Editing a minibinder against shikimate kinase

The target is shikimate kinase from a Spirochaetales bacterium.

Target sequence: MTVQLLGMKHTGKSSLGKKLAQVRRLPFRDRDQLLENLPEAQGRSARDVFRAGGKELFQRLEALAAAGAVQEMRRAPLVLAWGGGTIDNPPAVKHLASIGVLIHLKEKPELLFERILKGGLPAFLSPVHPWEDFQVLYRERTLRMREVCTLELELNGVDLDTAFRRLSESLESLDRPTGE

Starting binder sequence: MPLSPEEEERVYQLFREFLEKGNFEDLVDLIKKYNDPPLFQRLFARYLKENEGSPQAEQNIKDFKRFIF

Predicted starting complex, target first:
């Protein structure tokens, strides 16, 4: 059963995805890995692709990587972690939403913003209202993720082990093959 | 450790270039190099003032915030 993890940055998509893939003995992929492995990336990192062509090039390659990932998923199940911004790329979403179980990892916006603050960058943005603009982004993205996901998993600040147990329980309750 | 007016102007020109071209990786590198929140708070305020009412300038700042969020 292919499982795709959606969520805002700092929700633990990659950590939970890697743990799930290990337990289920499935391959793990993330958005950057898929993009970087494209011939069209020309050996560049996701950061260098963004630096070379900005958002437009990045999203075009992201959509191409999504199409390739779906072809891989049709051959065998895997675990995919989306990028935090993949939900803002409709062609990529259209491909990825066609197969598997899509789990929205949802966290309280205050906790996510606290994690962003630990990165230090919001202090440099004081006159441009980082908390208020984060809340707008949070609402926009979480609404879009809700519209495409199979189910939402509320994290509510729990640790990785508790989040993984809840993820596993939610997947078991679905009790459906992924091959669509 | 305040920068001279000449040094601040050079930093602002880099800041503006990276922000406007969407080169957000280099913008983050610039911010970390100086590690001076009051400096960059002034640079953002200056950019907003110089480009008051510009939809493109507003979008550039919005894109940078979305990049770091």
């Amino acid at each position: 059963m292919t499982v795709q993890l959606l969520g805002m940055k700092h929700t633990g998509k990659s950590s939970l995805g890697k743990k799930l893939a290990q337990v289920r003995r499935l391959p793990f992929r993330d958005r950057d890995q898929l993009l970087e492995n494209l011939p069209e990336a020309q050996g560049r990192s996701a950061r260098d692709v963004f630096r070379a062509g900005g958002k437009e090039l990045f999203q075009r390659l992201e959509a191409l990587a999504a199409a390739g990932a779906v072809q891989e998923m049709r051959r065998a199940p895997l675990v995919l972690a989306w990028g935090g911004g993949t939900i803002d790329n409709p062609p990529a979403v259209k491909h990825l939403a066609s197969i598997g179980v899509l789990i929205h990892l949802k966290e309280k916006p205050e906790l996510l913003f606290e994690r962003i603050l630990k990165g230090g960058l919001p202090a440099f943005l004081s006159p441009v209202h980082p908390w208020e603009d984060f809340q707008v982004l949070y609402r926009e993205r979480t609404l879009r993720m809700r519209e495409v996901c199979t189910l939402e998993l509320e994290l509510n600040g729990v640790d990785l082990d508790t989040a993984f147990r809840r993820l596993s329980e939610s997947l078991e309750s679905l009790d459906r093959p992924t091959g669509e | 450790m305040p920068l001279s007016p000449e040094e601040e102007e050079r930093v602002y020109q880099l800041f503006r270039e990276f922000l406007e071209k969407g080169n957000f990786e280099d913008l983050v590198d610039l911010i970390k190099k100086y590690n001076d929140p009051p400096l960059f708070q002034r640079l953002f305020a200056r950019y907003l003032k110089e480009n008051e009412g510009s939809p493109q300038a507003e979008q550039n700042i919005k894109d940078f915030k979305r990049f770091i969020f």

All structures here are computed, so read every effect on binding as a prediction, not a measurement.

Round 1 changes the binder's asparagine 35 to glycine and phenylalanine 64 to methionine. Asn35, in a loop, grazes target Phe124, while Phe64, in helix 4, rests on target Leu125. The variant is predicted to be an improved binder and becomes the baseline. The new residues keep the same partners. Glycine may ease the turn, or flexible methionine may fit better, but their effects cannot be separated.

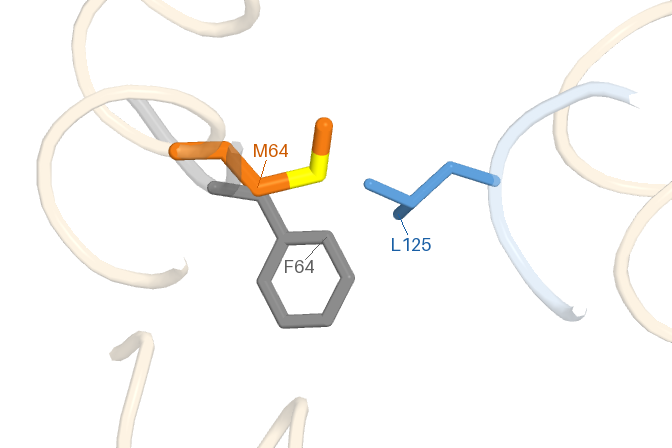
Phenylalanine 64 to methionine beside target Leu125, with the old side chain gray, the new one orange and the target blue. Only one of the repeated predictions is pictured each time, with dashes for its possible hydrogen bonds; the text counts only contacts that most of the models share.

Round 2 changes phenylalanine 24 to tryptophan and phenylalanine 69 to tyrosine. Phe24, in helix 2, meets target Phe50, and the terminal Phe69 lies among target Ile116, Pro130, Asp133, Phe134 and Leu137. What follows in the model is impaired binding, so the baseline stays. Tryptophan keeps its partner, while tyrosine trades target Pro130 and Asp133 for Pro122. Either larger ring may fit less comfortably.

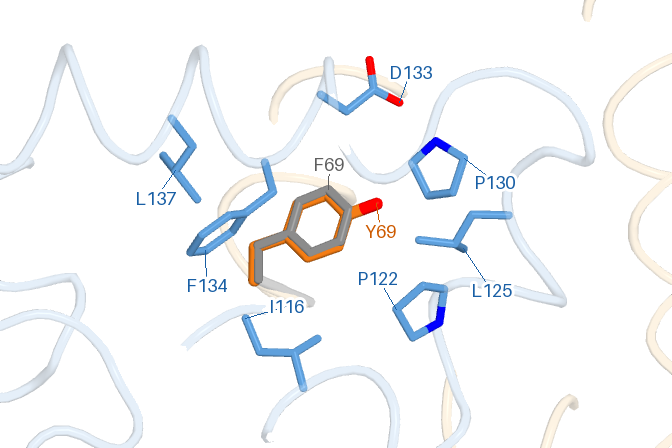
Phenylalanine 69 to tyrosine among target Ile116, Pro122, Pro130, Asp133, Phe134 and Leu137.

Round 3 changes asparagine 23 to glutamine and proline 37 to leucine. Loop residue Asn23 touches target Arg51, and Pro37, in helix 3, touches target Phe124. Predicted binding is on par with the baseline, which stands. Leucine adds target Ala123, but glutamine hardly reaches Arg51, and binder Gln41 and Ile68 lose hydrogen bonds. Gains and losses may cancel.

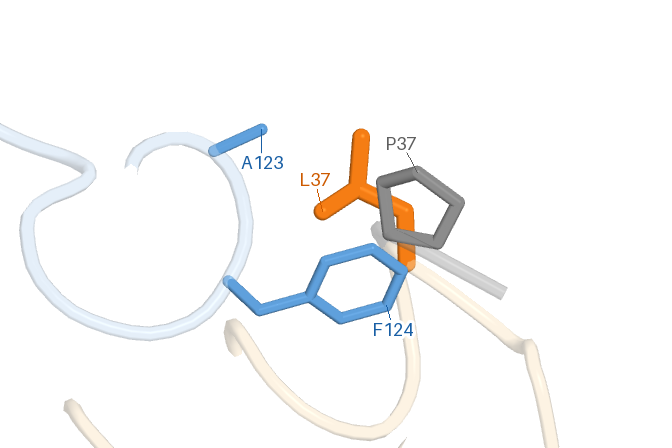
Proline 37 to leucine beside target Ala123 and Phe124.

Round 4 pairs proline 37 to leucine with arginine 66 to lysine. Arg66, in helix 4, forms salt bridges with target Asp88 and Glu140 and touches Leu137, but lies near the target's positive Arg141 and Arg144. The edits are expected to leave affinity about the same and are not kept. Lysine loses the bridges while retaining Leu137 and a backbone hydrogen bond to Arg141. Perhaps those bridges are worth little amid such mixed charges.

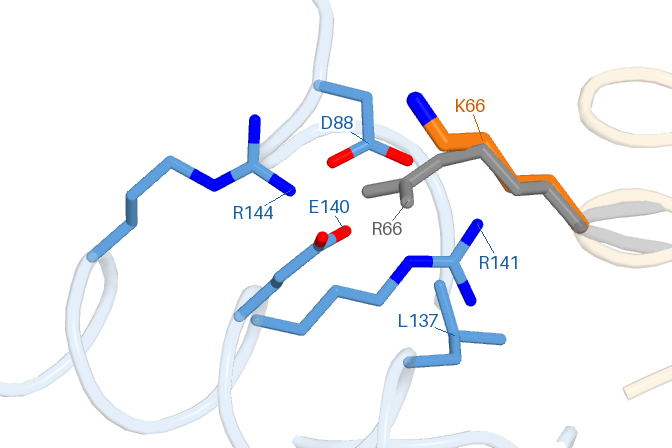
Arginine 66 to lysine among target Asp88, Leu137, Glu140, Arg141 and Arg144.

Round 5 combines glutamine 41 to histidine with arginine 66 to lysine. Gln41, in helix 3, hydrogen-bonds to the backbone of target Ala123 and lies against target Pro127. The variant is modeled as equivalent to the baseline and is set aside. Histidine reproduces glutamine's contacts. The salt bridges at position 66 vanish again, possibly offset by a new backbone hydrogen bond between binder Gly22 and target Lys55.

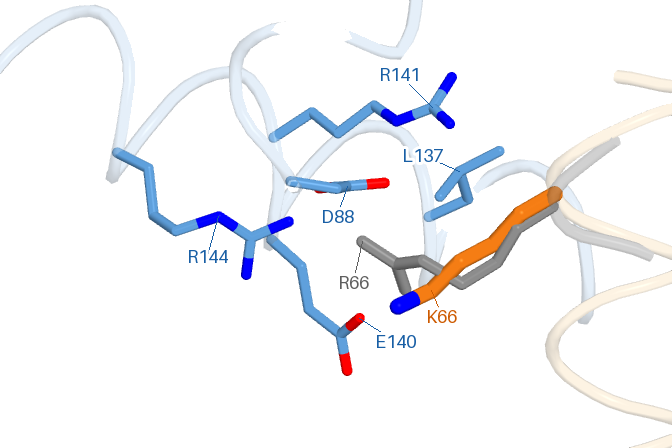
Arginine 66 to lysine, with target Asp88, Leu137, Glu140, Arg141 and Arg144.

Round 6 changes glutamate 25 to tryptophan and lysine 65 to asparagine. Glu25, in helix 2, bridges to target Arg47 and touches Phe50 and Arg51; Lys65, in helix 4, bridges to target Asp133. The predicted result is impairment, and both edits are dropped. Tryptophan spreads over target Ala46, Arg47, Phe50 and Phe58, while asparagine makes only glancing contact. The added packing probably cannot replace the lost charge pairs.

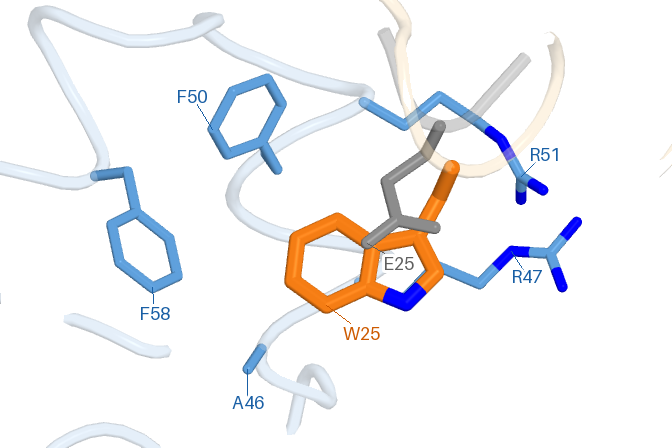
Glutamate 25 to tryptophan near target Ala46, Arg47, Phe50, Arg51 and Phe58.

Round 7 changes phenylalanine 40 to leucine and isoleucine 68 to arginine. Phe40, in helix 3, meets target Phe124, and Ile68, in helix 4, sits against target Leu121 and Leu125. Computed binding is far worse than the baseline's. The model cannot place this variant reliably, so its contacts are unknown. Pushing a charge against leucines is a plausible cause.

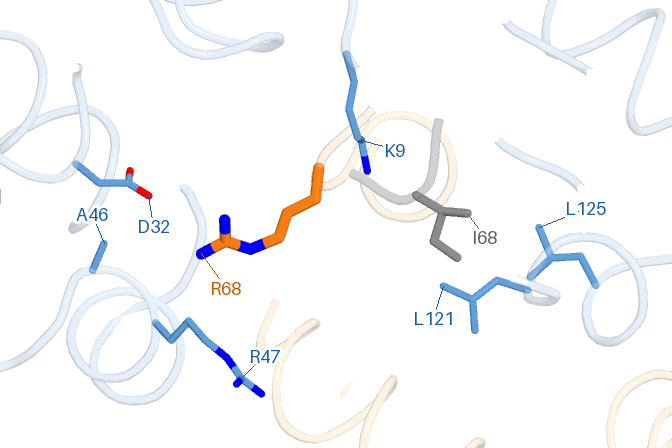
Isoleucine 68 to arginine, laid onto the baseline's pose, near target Lys9, Arg47, Leu121 and Leu125.

Round 8 changes glycine 35 to isoleucine and lysine 65 to aspartate. Gly35 skims target Phe124, and Lys65 pairs with target Asp133. The edits are expected to lower affinity sharply and are discarded. No dependable bound arrangement emerges. Aspartate would face a like charge, and branched isoleucine may strain the loop.

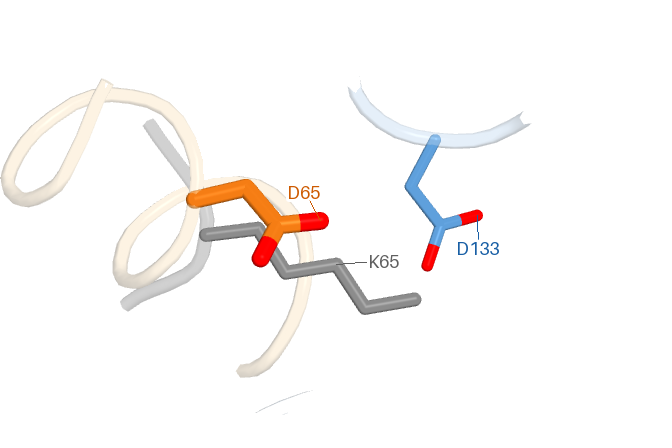
Lysine 65 to aspartate beside target Asp133.

Round 9 changes glycine 22 to tyrosine and arginine 66 to phenylalanine. Loop residue Gly22 brushes target Phe50, Gly54 and Lys55, while Arg66 bridges to target Asp88 and Glu140. The variant is predicted to be a severely compromised binder and is rejected. Its placement is uncertain, but tyrosine may crowd the loop, and phenylalanine may suit its charged surroundings poorly.

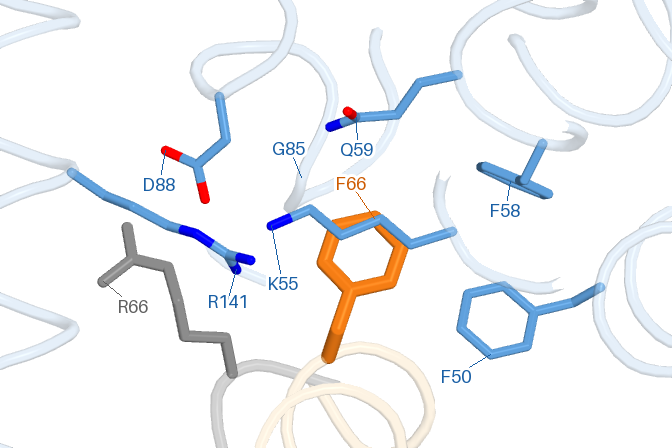
Arginine 66 to phenylalanine, with target Phe50, Lys55, Phe58, Asp88 and Arg141.

Round 10 changes aspartate 26 to asparagine and arginine 66 to lysine. Asp26, in helix 2, forms a salt bridge with target Arg51, and Arg66 still holds its acidic partners. What follows is a predicted enhancement, and both edits enter the baseline. Asparagine hydrogen-bonds to the backbone of Arg51, while binder Gly22 and Asn23 bond to the target backbone at Lys55 and Gly54, respectively. Earlier pairs containing Lys66 were neutral, which hints that asparagine helps seat this loop, though it is never tested alone.

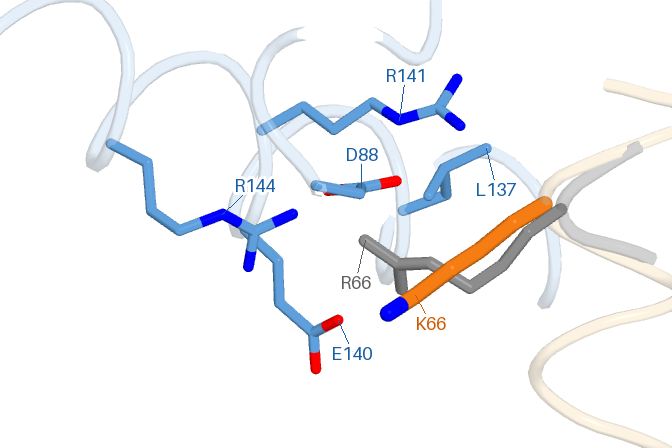
Arginine 66 to lysine near target Asp88, Leu137, Glu140, Arg141 and Arg144.

Round 11 changes glycine 22 to isoleucine and lysine 66 to aspartate. Their backbones bond to target Lys55 and Arg141, respectively, and Lys66 also touches target Leu137. Predicted binding falls far below the baseline's, with no trustworthy complex to inspect. Both bulky replacements of Gly22 accompany large losses, suggesting a need for glycine, but each comes with an edit at position 66.

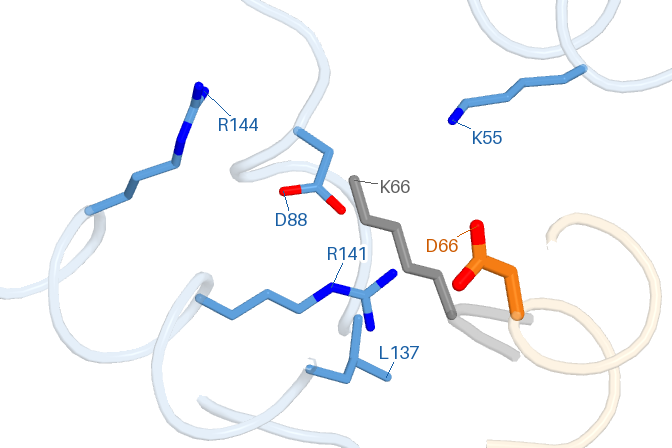
Lysine 66 to aspartate, with target Lys55, Asp88, Leu137, Arg141 and Arg144.

Round 12 changes leucine 27 to phenylalanine and aspartate 63 to glutamate. Leu27, in helix 2, touches target Leu125, and Asp63, in helix 4, touches target Lys55. The pair is expected to lower affinity greatly and is dropped. Glutamate gains a salt bridge to Lys55, but phenylalanine finds no stable partner, and binder Asn23, Phe24 and Ile31 lose contacts. The ring may disturb how the binder's helices pack.

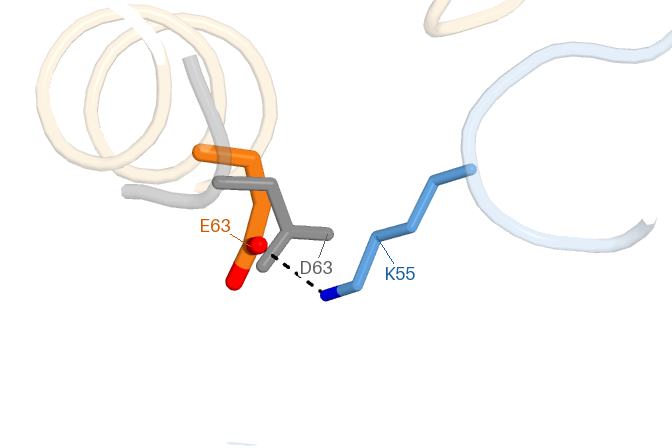
Aspartate 63 to glutamate beside target Lys55.

Round 13 changes glutamate 25 to aspartate and lysine 65 to isoleucine. Glu25 now bridges to target Arg51 and lies against Arg47 and Phe50, while Lys65 holds target Asp133. The variant is modeled as a much poorer binder and is not kept. Its position on the target is unresolved. Aspartate may be too short, and isoleucine cannot form a salt bridge.

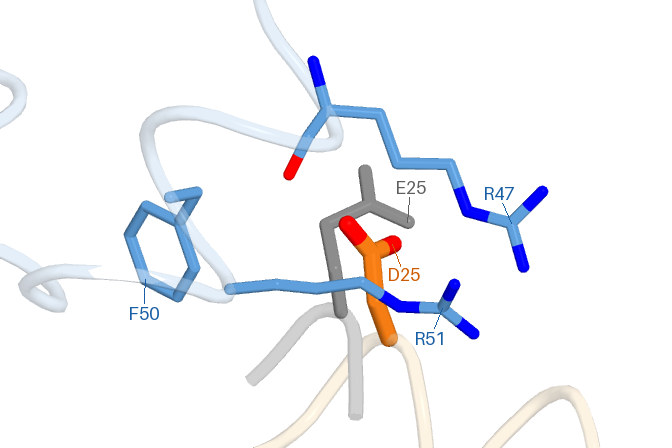
Glutamate 25 to aspartate near target Arg47, Phe50 and Arg51.

Round 14 changes phenylalanine 24 to methionine and, in helix 4, phenylalanine 67 to tyrosine. Both original rings press on target Phe50, and Phe24 also meets target Lys55. The computed consequence is severe impairment, so the baseline holds. Both replacements still reach Phe50, but methionine misses Lys55, and binder Asn23 loses its bond to target Gly54. These modest shifts do not fully explain so large a loss.

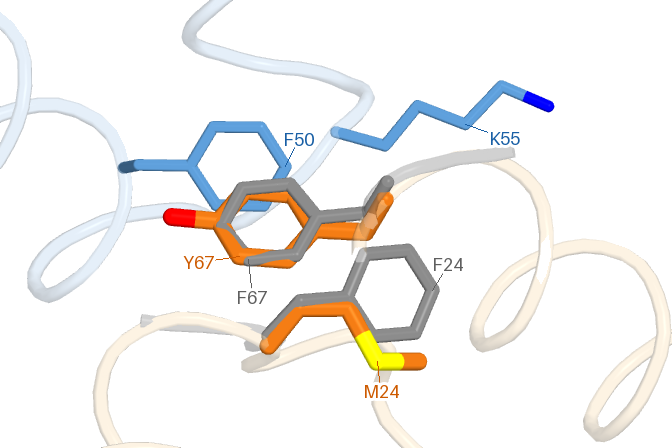
Phenylalanine 24 to methionine and phenylalanine 67 to tyrosine beside target Phe50 and Lys55.

Round 15 changes phenylalanine 40 to methionine and isoleucine 68 to tyrosine. Phe40 rests on target Phe124, and Ile68 on target Leu121 and Leu125. Modeled binding is far worse than that of the baseline, which remains. Methionine scarcely reaches Phe124, tyrosine shifts to target Pro122, Phe124 and Leu125, and binder Val28 and Ile31 also lose target Leu121. This hydrophobic patch seems to be particular about shape.

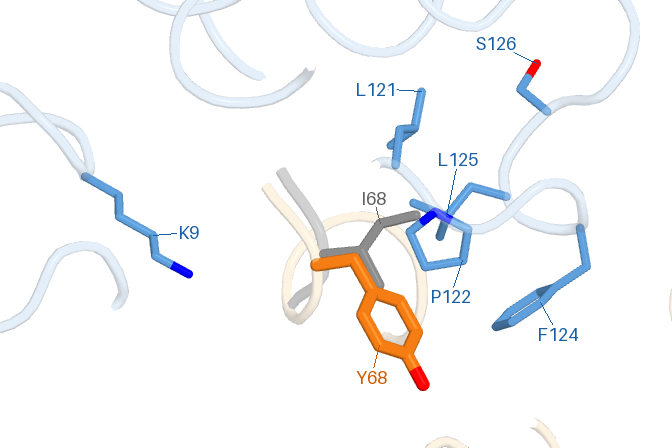
Isoleucine 68 to tyrosine among target Leu121, Pro122, Phe124 and Leu125.

Round 16 changes asparagine 23 to glutamine and glutamine 41 to histidine. The old residues hydrogen-bond to the target backbone at Gly54 and Ala123, respectively. The edits are expected to raise affinity, and both join the baseline. Histidine preserves its predecessor's contacts, while Gln23 bonds to the backbone of target Arg51 as binder Asn26 gives up that bond. The contacts do not clearly explain the gain. Each edit appeared earlier in a neutral pair, so context may matter.

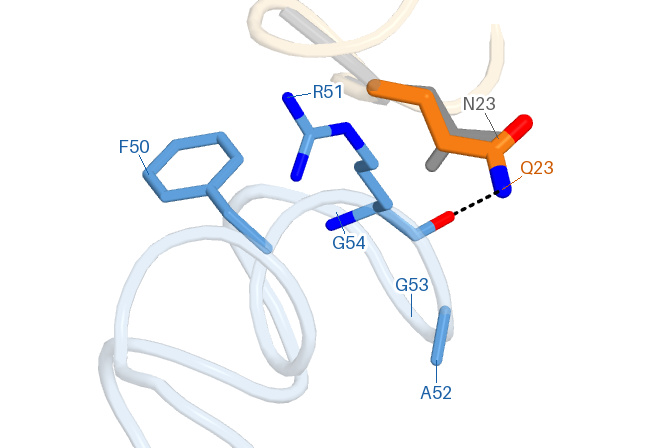
Asparagine 23 to glutamine beside target Phe50, Arg51, Ala52, Gly53 and Gly54.

Round 17 changes aspartate 36 to alanine and phenylalanine 69 to glutamate. Loop residue Asp36 only grazes target Phe124, whereas Phe69 nestles among target residues including Phe113, Ile116, Pro122, Pro130 and Phe134. The variant is predicted to be badly compromised and is discarded. It has no reliable bound structure, but replacing a ring with a charge in a largely nonpolar pocket is the likelier cause.

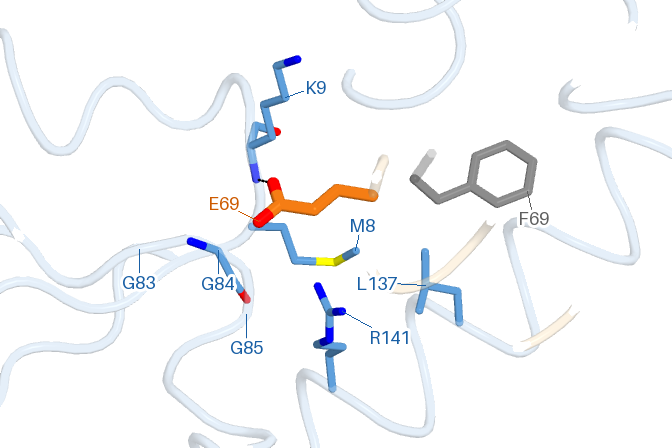
Phenylalanine 69 to glutamate, with target Met8, Lys9, Gly83 to Gly85, Leu137 and Arg141.

The best design is the baseline from round 16, predicted to bind far better than the start. It carries Gln23, Asn26, Gly35, His41, Met64 and Lys66.

Final binder sequence: MPLSPEEEERVYQLFREFLEKGQFENLVDLIKKYGDPPLFHRLFARYLKENEGSPQAEQNIKDMKKFIF

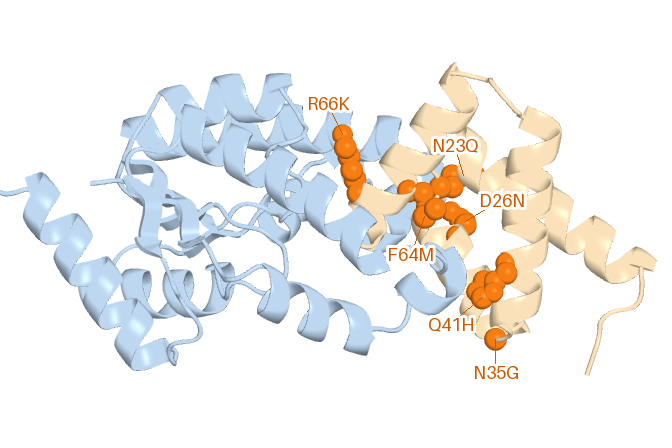
The final complex, with the target pale blue, the binder pale orange and side chains that differ from the start as orange spheres.

The predictions favor a binder with closely fitted hydrophobic side chains. Binder Phe24 and Phe67 cover target Phe50, and binder Phe69 fills the pocket around target Ile116 and Phe134. Binder Val28, Ile31, Pro37, Phe40, Met64 and Ile68 cover the target's Leu121, Phe124 and Leu125.

Around that core, they favor binder Glu25 facing target Arg47 and Arg51, with a neutral Asn26 alongside, and binder Lys65 facing target Asp133. Binder Gly22, Gln23 and His41 supply hydrogen bonds to the target backbone, and position 66 accepts lysine or arginine.

In the binder, the predictions argue against bulk at Gly22 or Gly35, charge or larger side chains at Ile68 or Phe69, a ring at Leu27, altering Glu25 or the interface phenylalanines, and removing the positive charge at 65 or 66. Because every edit comes paired with another, each of these preferences remains an inference.